# Designing a minibinder against thiamine-phosphate synthase

The target is thiamine-phosphate synthase from Campylobacter jejuni subsp. jejuni serotype O:2.

Target sequence: MKNKLDLSLYLVATKGSKSEECFLNTLENAIKGGVSIIQLREKELNAREFYKLGLKVQKLCKSYKIPFLINDRVDIALALDADGVHLGQEDLEAKLARKLLGDEKIIGLSLKKLEQLEFIQGVNYLGCGAIKATPTKESSLLSLELLSQICDKSPIGVVAIGGIDKEALVELKGINLSGVAVVRAIMDAKDAFLAAKELKRKIYENLSLK

Starting binder: MTVAEELAAVRRRGQRHARERADSPEELAALERMLDDSLDELIDLADEEDGGNGDATEEERAARRRRLRR

Here is the predicted structure of the unmutated complex.
């Protein structure tokens, strides 16, 4: 029986221009550094490419007993028998995804507004952001006030996402988060192990995880 | 277990879940179509990995999909 999902250091990973070997090595080092859960996010790959990459990432995650989730693509998650999915508000509705995936799979949902808490039946955790501007997007920031309100009202764990680095963690102090999600802070680091290790320490120093 | 057998197992599991949870015959039909569409795409993937006949016709692909749905 699964007790509680460890959301403390959540890696959202995209292969990008990395070789497959470099990508998998980066993920392994991140896991060794303290990443607790991994989402594979591939917006440019066709289904065949995503499935093949997913098999390799899944094998790695299973060897370390790390939950492995697929971004958006419920069909790819089904094909891989992945541990779950993470959905946005424009993706398959979480209630329908639950009907396809069954009771045992993890469903995460991106949330930006308090009223969206009314539609989280079947959802295991929420992702809320963006907390800071990213190099590719300047809009759609979630205020820390709203994030705190969502965390206080949510019956399920909340992960902050979007522009999270060591400095942002100080700003999140006092918010009832279950974890933080990072992309570039680990994937673009010179040393993914050390980056993950330092982030994990900073999370525990600054956050009282729910 | 072959890729085709894994896909058949995925199909059956999803179908069982949908039948247990769908709120209406229309919703069940929609969920079943989604499963079928996913299976069709993944059958094309499996065909490539097995080194199958690369010139298979659409009718031949349809027949293969019907066998896998059993």
């Amino acid at each position: 029986m699964k007790n509680k999902l460890d959301l403390s250091l959540y890696l959202v990973a995209t292969k990008g221009s990395k070789s497959e070997e470099c990508f998998l090595n980066t993920l392994e080092n991140a896991i060794k550094g303290g990443v607790s859960i991994i989402q594979l996010r591939e917006k440019e790959l066709n289904a065949r490419e995503f499935y093949k990459l997913g098999l390799k990432v899944q094998k790695l995650c299973k060897s370390y007993k790390i939950p492995f989730l697929i971004n958006d693509r419920v069909d790819i998650a089904l094909a891989l028998d992945a541990d779950g999915v993470h959905l946005g508000q424009e993706d398959l509705e979480a209630k329908l995804a639950r009907k396809l995936l069954g009771d045992e799979k993890i469903i995460g949902l991106s949330l930006k507004k308090l009223e969206q808490l009314e539609f989280i039946q079947g959802v295991n955790y929420l992702g809320c952001g963006a907390i800071k501007a990213t190099p590719t997007k300047e809009s759609s920031l979630l205020s820390l006030e709203l994030l705190s309100q969502i965390c206080d009202k949510s019956p399920i764990g909340v992960v902050a996402i979007g522009g999270i680095d060591k400095e942002a963690l100080v700003e999140l102090k006092g918010i009832n988060l279950s974890g933080v999600a990072v992309v570039r802070a680990i994937m673009d680091a010179k040393d993914a192990f050390l980056a993950a290790k330092e982030l994990k320490r900073k999370i525990y120093e600054n956050l009282s995880l729910k | 277990m072959t890729v085709a057998e894994e896909l058949a197992a995925v199909r059956r599991r999803g179908q069982r879940h949908a039948r247990e949870r769908a709120d209406s015959p229309e919703e069940l039909a929609a969920l079943e179509r989604m499963l079928d569409d996913s299976l069709d795409e993944l059958i094309d993937l499996a065909d490539e990995e097995d080194g199958g006949n690369g010139d298979a016709t659409e009718e031949e692909r349809a027949a293969r999909r019907r066998r896998l749905r059993r």

Every structure and binding outcome here is computed rather than measured.

## The binder's helices

Trial 1. How would you rate H17F in the binder's helix 1, together with S38Y and E41W in helix 2?

Result: Neutral for predicted binding. With or without these aromatic side chains, the binder cannot be placed reliably on the target, so there are no contacts to compare. The start remains the parent sequence, the best design so far, on which the next swaps are made.

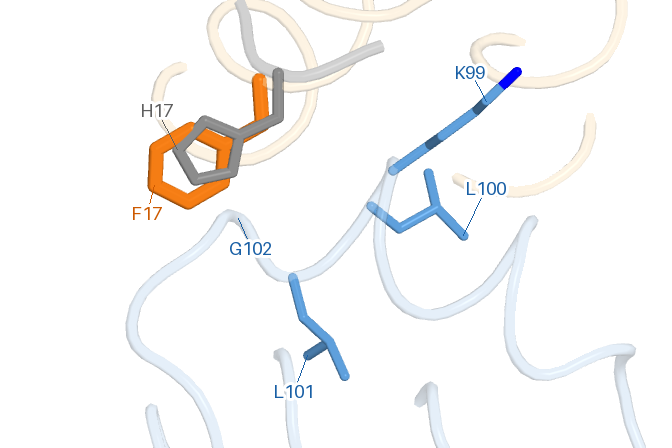
H17F near target K99, L100, L101 and G102, with the old side chain gray, the new one orange and target residues blue. Throughout, dashed lines are the polar contacts of just the one model drawn; some don't hold up in repeat predictions, and the text doesn't count them.

Trial 2. Is binding diminished by V10L and G14A in helix 1, plus E49M in helix 2?

Result: No, predicted binding is greatly enhanced, and this becomes the parent sequence. The binder now settles into a definite position: L10 rests against target D81, A14 meets target L78, and M49 grazes target Y51 and L55. Added nonpolar surface may help, as may alanine's preference for helices, but no single swap can take the credit.

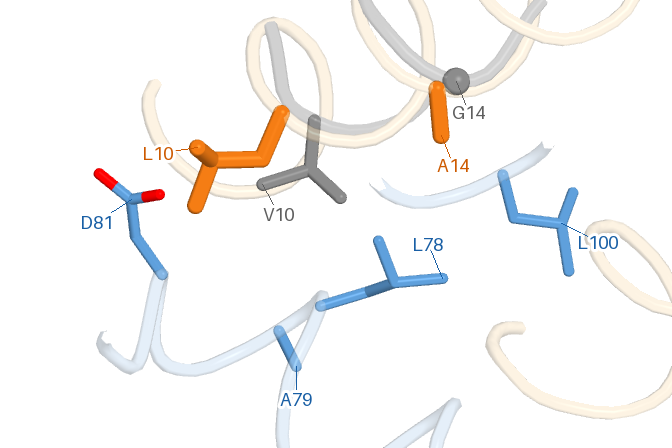
V10L and G14A with target L78, A79, D81 and L100.

Trial 3. Suppose we drop the helix 1 pair H17W and R21Y from the panel. Do we miss a better binder?

Result: No, predicted binding declines sharply. In the parent sequence, H17 hydrogen-bonds to the backbone of target L100 and G102, while R21 lies against target K99 and forms a salt bridge with target D103. The variant has no dependable placement, perhaps because the bulky rings fit poorly here.

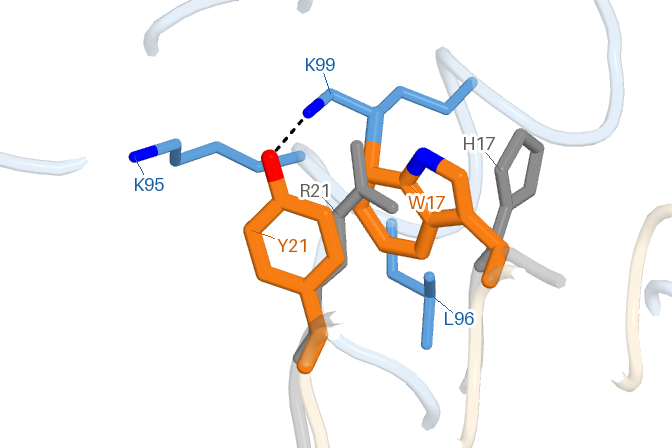
H17W and R21Y with target K95, L96 and K99, the old binder laid onto the new pose.

Trial 4. Imagine changing only L10V in helix 1 and L45I in helix 2. How does affinity compare?

Result: Predicted affinity is lower. Binder position 10 shifts from target D81 to L78. Where L45 touches target R48, Y51 and K52, I45 keeps only R48. Both new side chains branch close to the backbone, which may limit their reach.

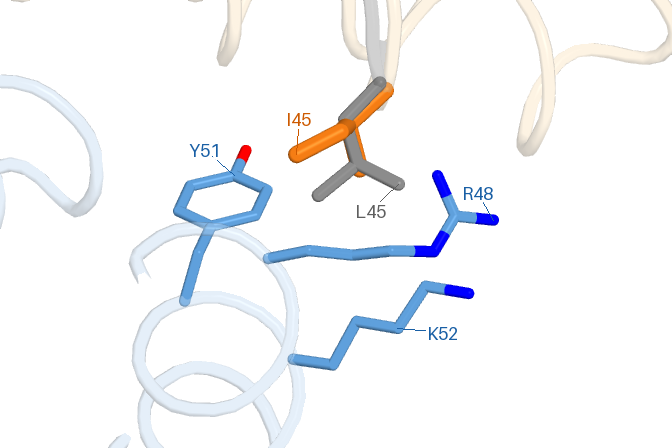
L45I with target R48, Y51 and K52.

## Around target K99 and L100

Trial 5. How would you rate L31F, in helix 2?

Result: Very harmful to predicted binding. Binder L31 nestles among target L96, K99 and L100, whereas the F31 variant finds no convincing bound arrangement. Both side chains are hydrophobic, so the likely problem is the size and shape of the rigid ring.

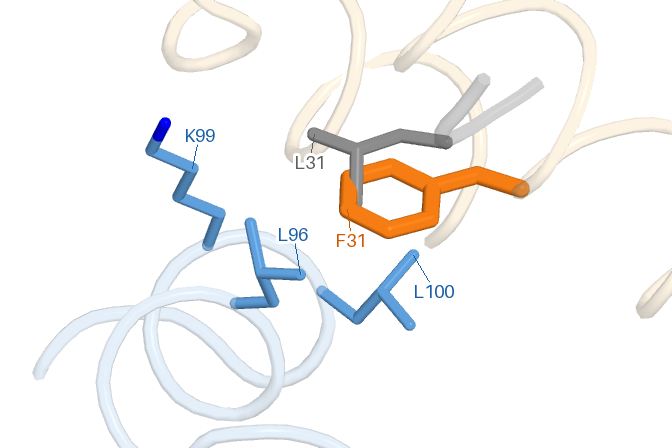
L31F with target L96, K99 and L100.

Trial 6. Does binding weaken with H17N and R21H in helix 1 and M49Y in helix 2?

Result: Yes, the predicted loss is large. Binder N17 keeps the hydrogen bond to target L100 but loses the one to G102. H21 still touches target K99 but lacks the salt bridge to D103. Y49 presses against target K52 and L55, where methionine only brushed the surface. With gains and losses mixed, the contacts do not identify a culprit.

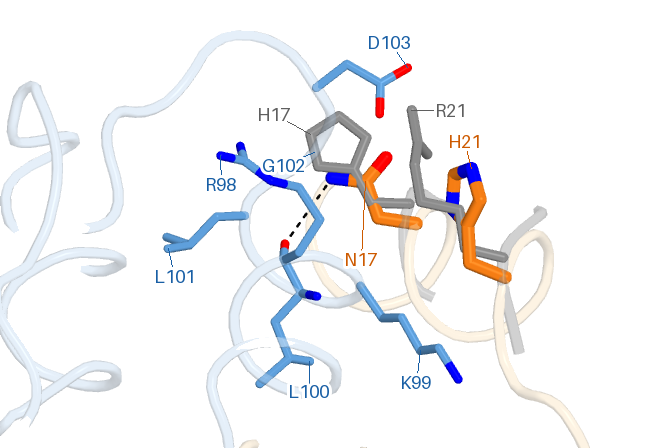
H17N and R21H beside target residues R98 through D103.

Trial 7. Would passing over H17N on its own mean missing a better binder?

Result: Yes, it is predicted to bind slightly better, and it joins the parent sequence. Binder N17 retains the hydrogen bond to the target L100 backbone, gives up the one to G102, and leans on target L100 instead of L101 and G102. A compact amide may suit this exposed backbone. The previous trial's loss therefore seems to involve R21H, M49Y or the combination of swaps.

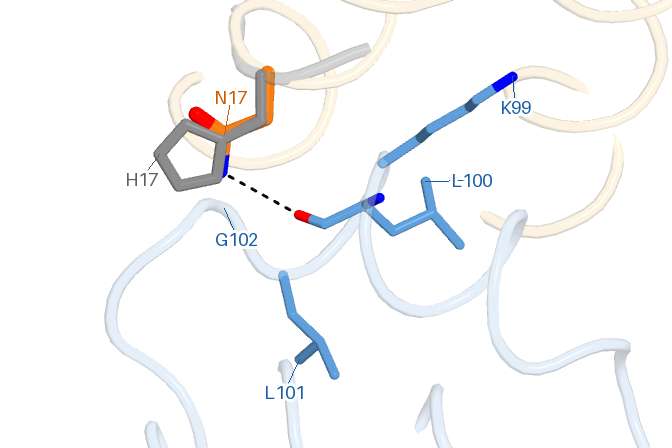
H17N with target K99, L100, L101 and G102.

## The edges of the interface

Trial 8. Picture a version with E6R and Q15A in helix 1 and E27D in helix 2. Where does its affinity stand?

Result: Lower than that of the parent sequence, as modelled. Unlike E6, binder R6 hydrogen-bonds to target Y51 and the backbone of A79 and L80. Binder position 15 makes no lasting contact either way. The shorter D27 keeps its salt bridge to target K99 but no longer lies along it, and binder A18 loses its backbone hydrogen bond to that lysine. Such losses may outweigh the new bonds.

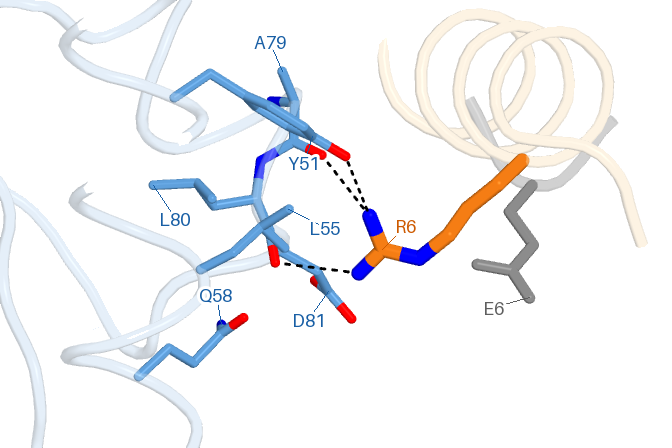
E6R with target Y51, L55, Q58, A79, L80 and D81.

Trial 9. How would you judge G54P, in a binder loop?

Result: Most likely neutral for predicted binding, so the parent sequence stands. Proline restricts the backbone, but neither residue makes lasting contact with the target. Contacts gained elsewhere, such as binder L39 with target D75, bring no clear benefit.

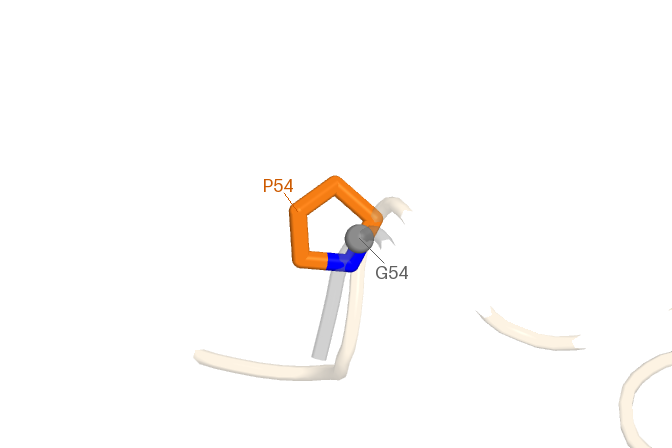
G54P, with no target residue close enough to be drawn.

## Around target R48, Y51 and L78

Trial 10. Is binding diminished when L42W, in helix 2, accompanies G54P?

Result: No, predicted binding is enhanced, and both swaps enter the parent sequence. Binder L42 touches target Y51, while W42 lies against target L78 and A79. Binder E41 also gains a salt bridge to target R73, though it comes near the like charge of target D75. Since G54P alone is neutral, tryptophan probably drives the gain by covering a nonpolar patch with its broad ring.

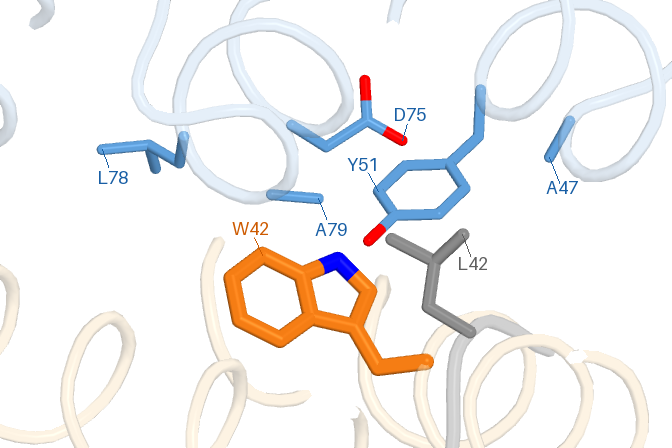
L42W with target A47, Y51, D75, L78 and A79.

Trial 11. If we skip L10V and L45I on this new parent sequence, do we overlook a better binder?

Result: No, predicted binding is about the same, and neither swap is kept. Binder V10 trades target A79 and D81 for L78. This time I45 retains target R48 and Y51 and adds A47, which may explain why the pair is tolerated now but costly in trial 4.

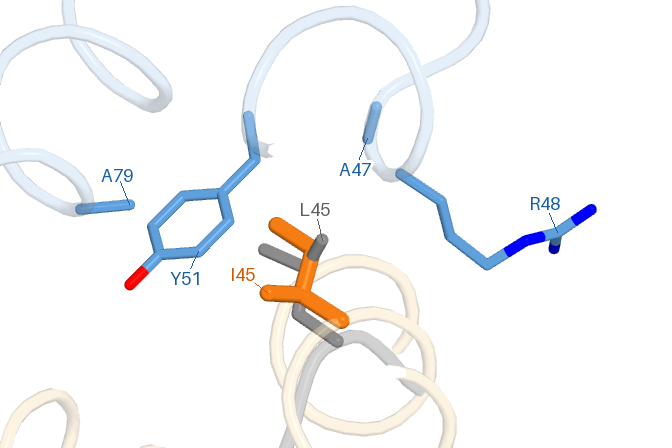
L45I with target A47, R48, Y51 and A79.

Trial 12. Imagine helix 2 carrying L45D, E48S and M49L. How does affinity compare?

Result: Computed affinity is lower. Binder D45 gains a salt bridge to target R48 but loses leucine's contact with Y51. Binder S48 gives up glutamate's salt bridges to target R48 and K52, and L49 merely skims target R48, whereas methionine covers Y51 and K52. The new charge pair apparently cannot replace the lost packing and charge pairing.

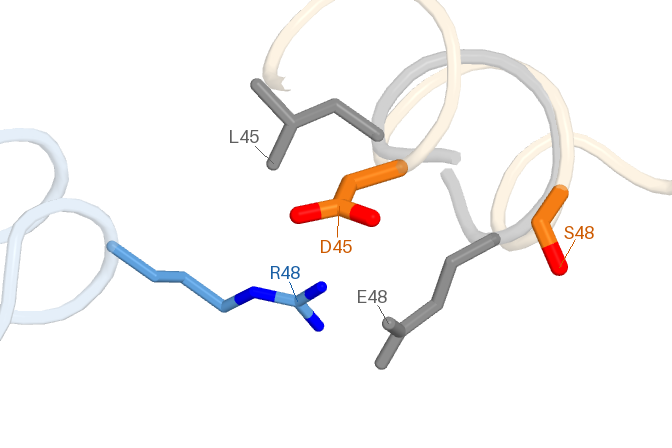
L45D and E48S with target R48, the old binder laid onto the new pose.

## Along helix 1 and its neighbors

Trial 13. How would you rate L7V in helix 1, D23W in the following loop and E41D in helix 2?

Result: Very harmful, by prediction. In the parent sequence, L7 touches target A79, while D23 and E41 form salt bridges with target K99 and R73, respectively. Removing one acid and shortening the other could disrupt both pairings, but the variant's placement is too uncertain to tell.

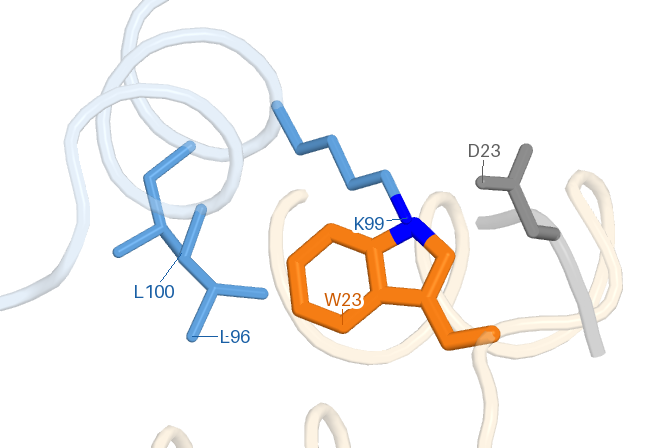
D23W with target L96, K99 and L100.

Trial 14. Does R21N, in helix 1, weaken binding?

Result: No, predicted binding is roughly unchanged, and the parent sequence keeps R21. Binder N21 loses the salt bridge to target D103 but stays against target K99 and hydrogen-bonds to its backbone, while binder A18 loses its own bond there. That salt bridge thus appears replaceable, and its loss alone is unlikely to explain trials 3 and 6.

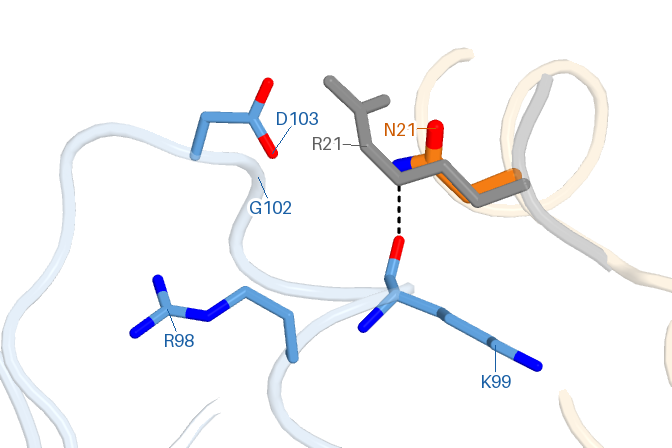
R21N with target R98, K99, G102 and D103.

Trial 15. Would leaving the single swap L10V off the panel cost us a better binder?

Result: No, predicted binding declines. Valine again exchanges target A79 and D81 for L78, and binder W42 loses target L78 while meeting D75. Leucine's longer reach seems preferable, although trial 11 suggests that I45 can offset the cost in this background.

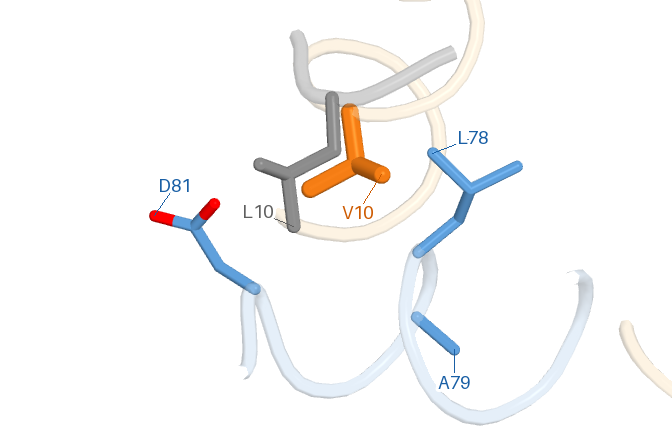
L10V with target L78, A79 and D81.

Trial 16. Consider a version with A14M and N17Q in helix 1 and L45I in helix 2. How does its affinity compare?

Result: Expected affinity is comparable, and the parent sequence stays. Binder M14 keeps target L78 and adds L100, but Q17 loses asparagine's hydrogen bonds to the backbone of target L100 and L101. I45 trades target R48 for A47, and binder R13 loses its salt bridge to target D81. Gains and losses plausibly cancel.

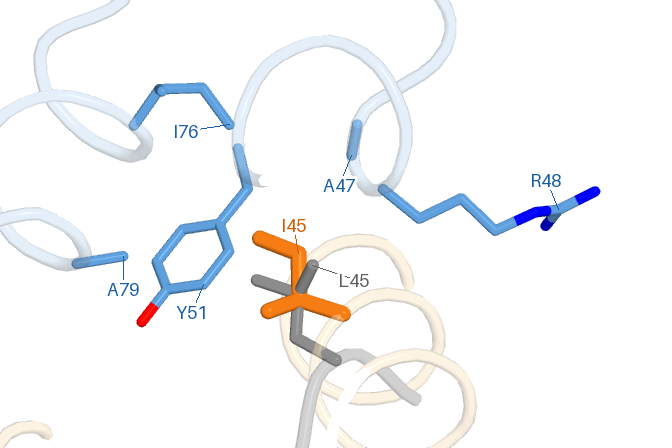
L45I with target A47, R48, Y51, I76 and A79.

## The whole interface

The best design comes from trial 10 and carries V10L, G14A, H17N, L42W, E49M and G54P. It is predicted to bind far better than the start, with a confidently modelled interface.

Final binder: MTVAEELAALRRRAQRNARERADSPEELAALERMLDDSLDEWIDLADEMDGGNPDATEEERAARRRRLRR

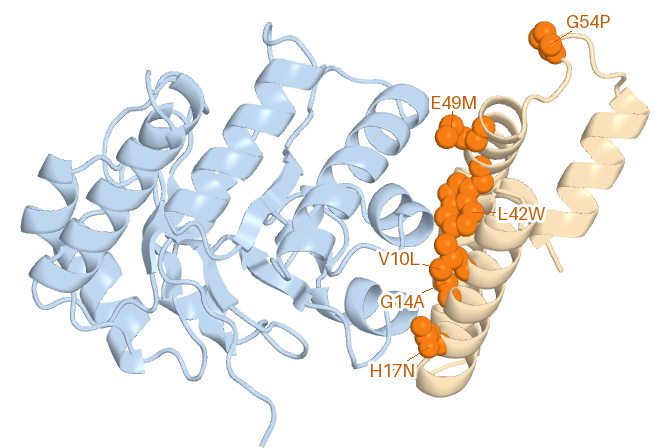
The final complex, with the target pale blue, the binder pale orange and side chains that differ from the start as orange spheres.

The predictions favor nonpolar cover for target L78 and A79, supplied by binder L7, L10, A14 and W42. Around target L96 and L100 they favor leucine at binder position 31, supported by M34 and L35, with a small amide at position 17 bonding to the target backbone. Binder L45 and M49 provide nonpolar contact with target Y51.

Complementary charges border these patches: binder D23 and E27 pair with target K99, E41 with target R73, E48 with target R48 and K52, and R13 with target D81. Binder position 21 accepts arginine or asparagine.

The predictions disfavor phenylalanine at binder position 31 and valine alone at 10. With less certainty, since these swaps come in groups, they also disfavor large rings at 17 and 21, removing or shortening the acids at 23, 41 and 48, and giving up the nonpolar contacts with target Y51.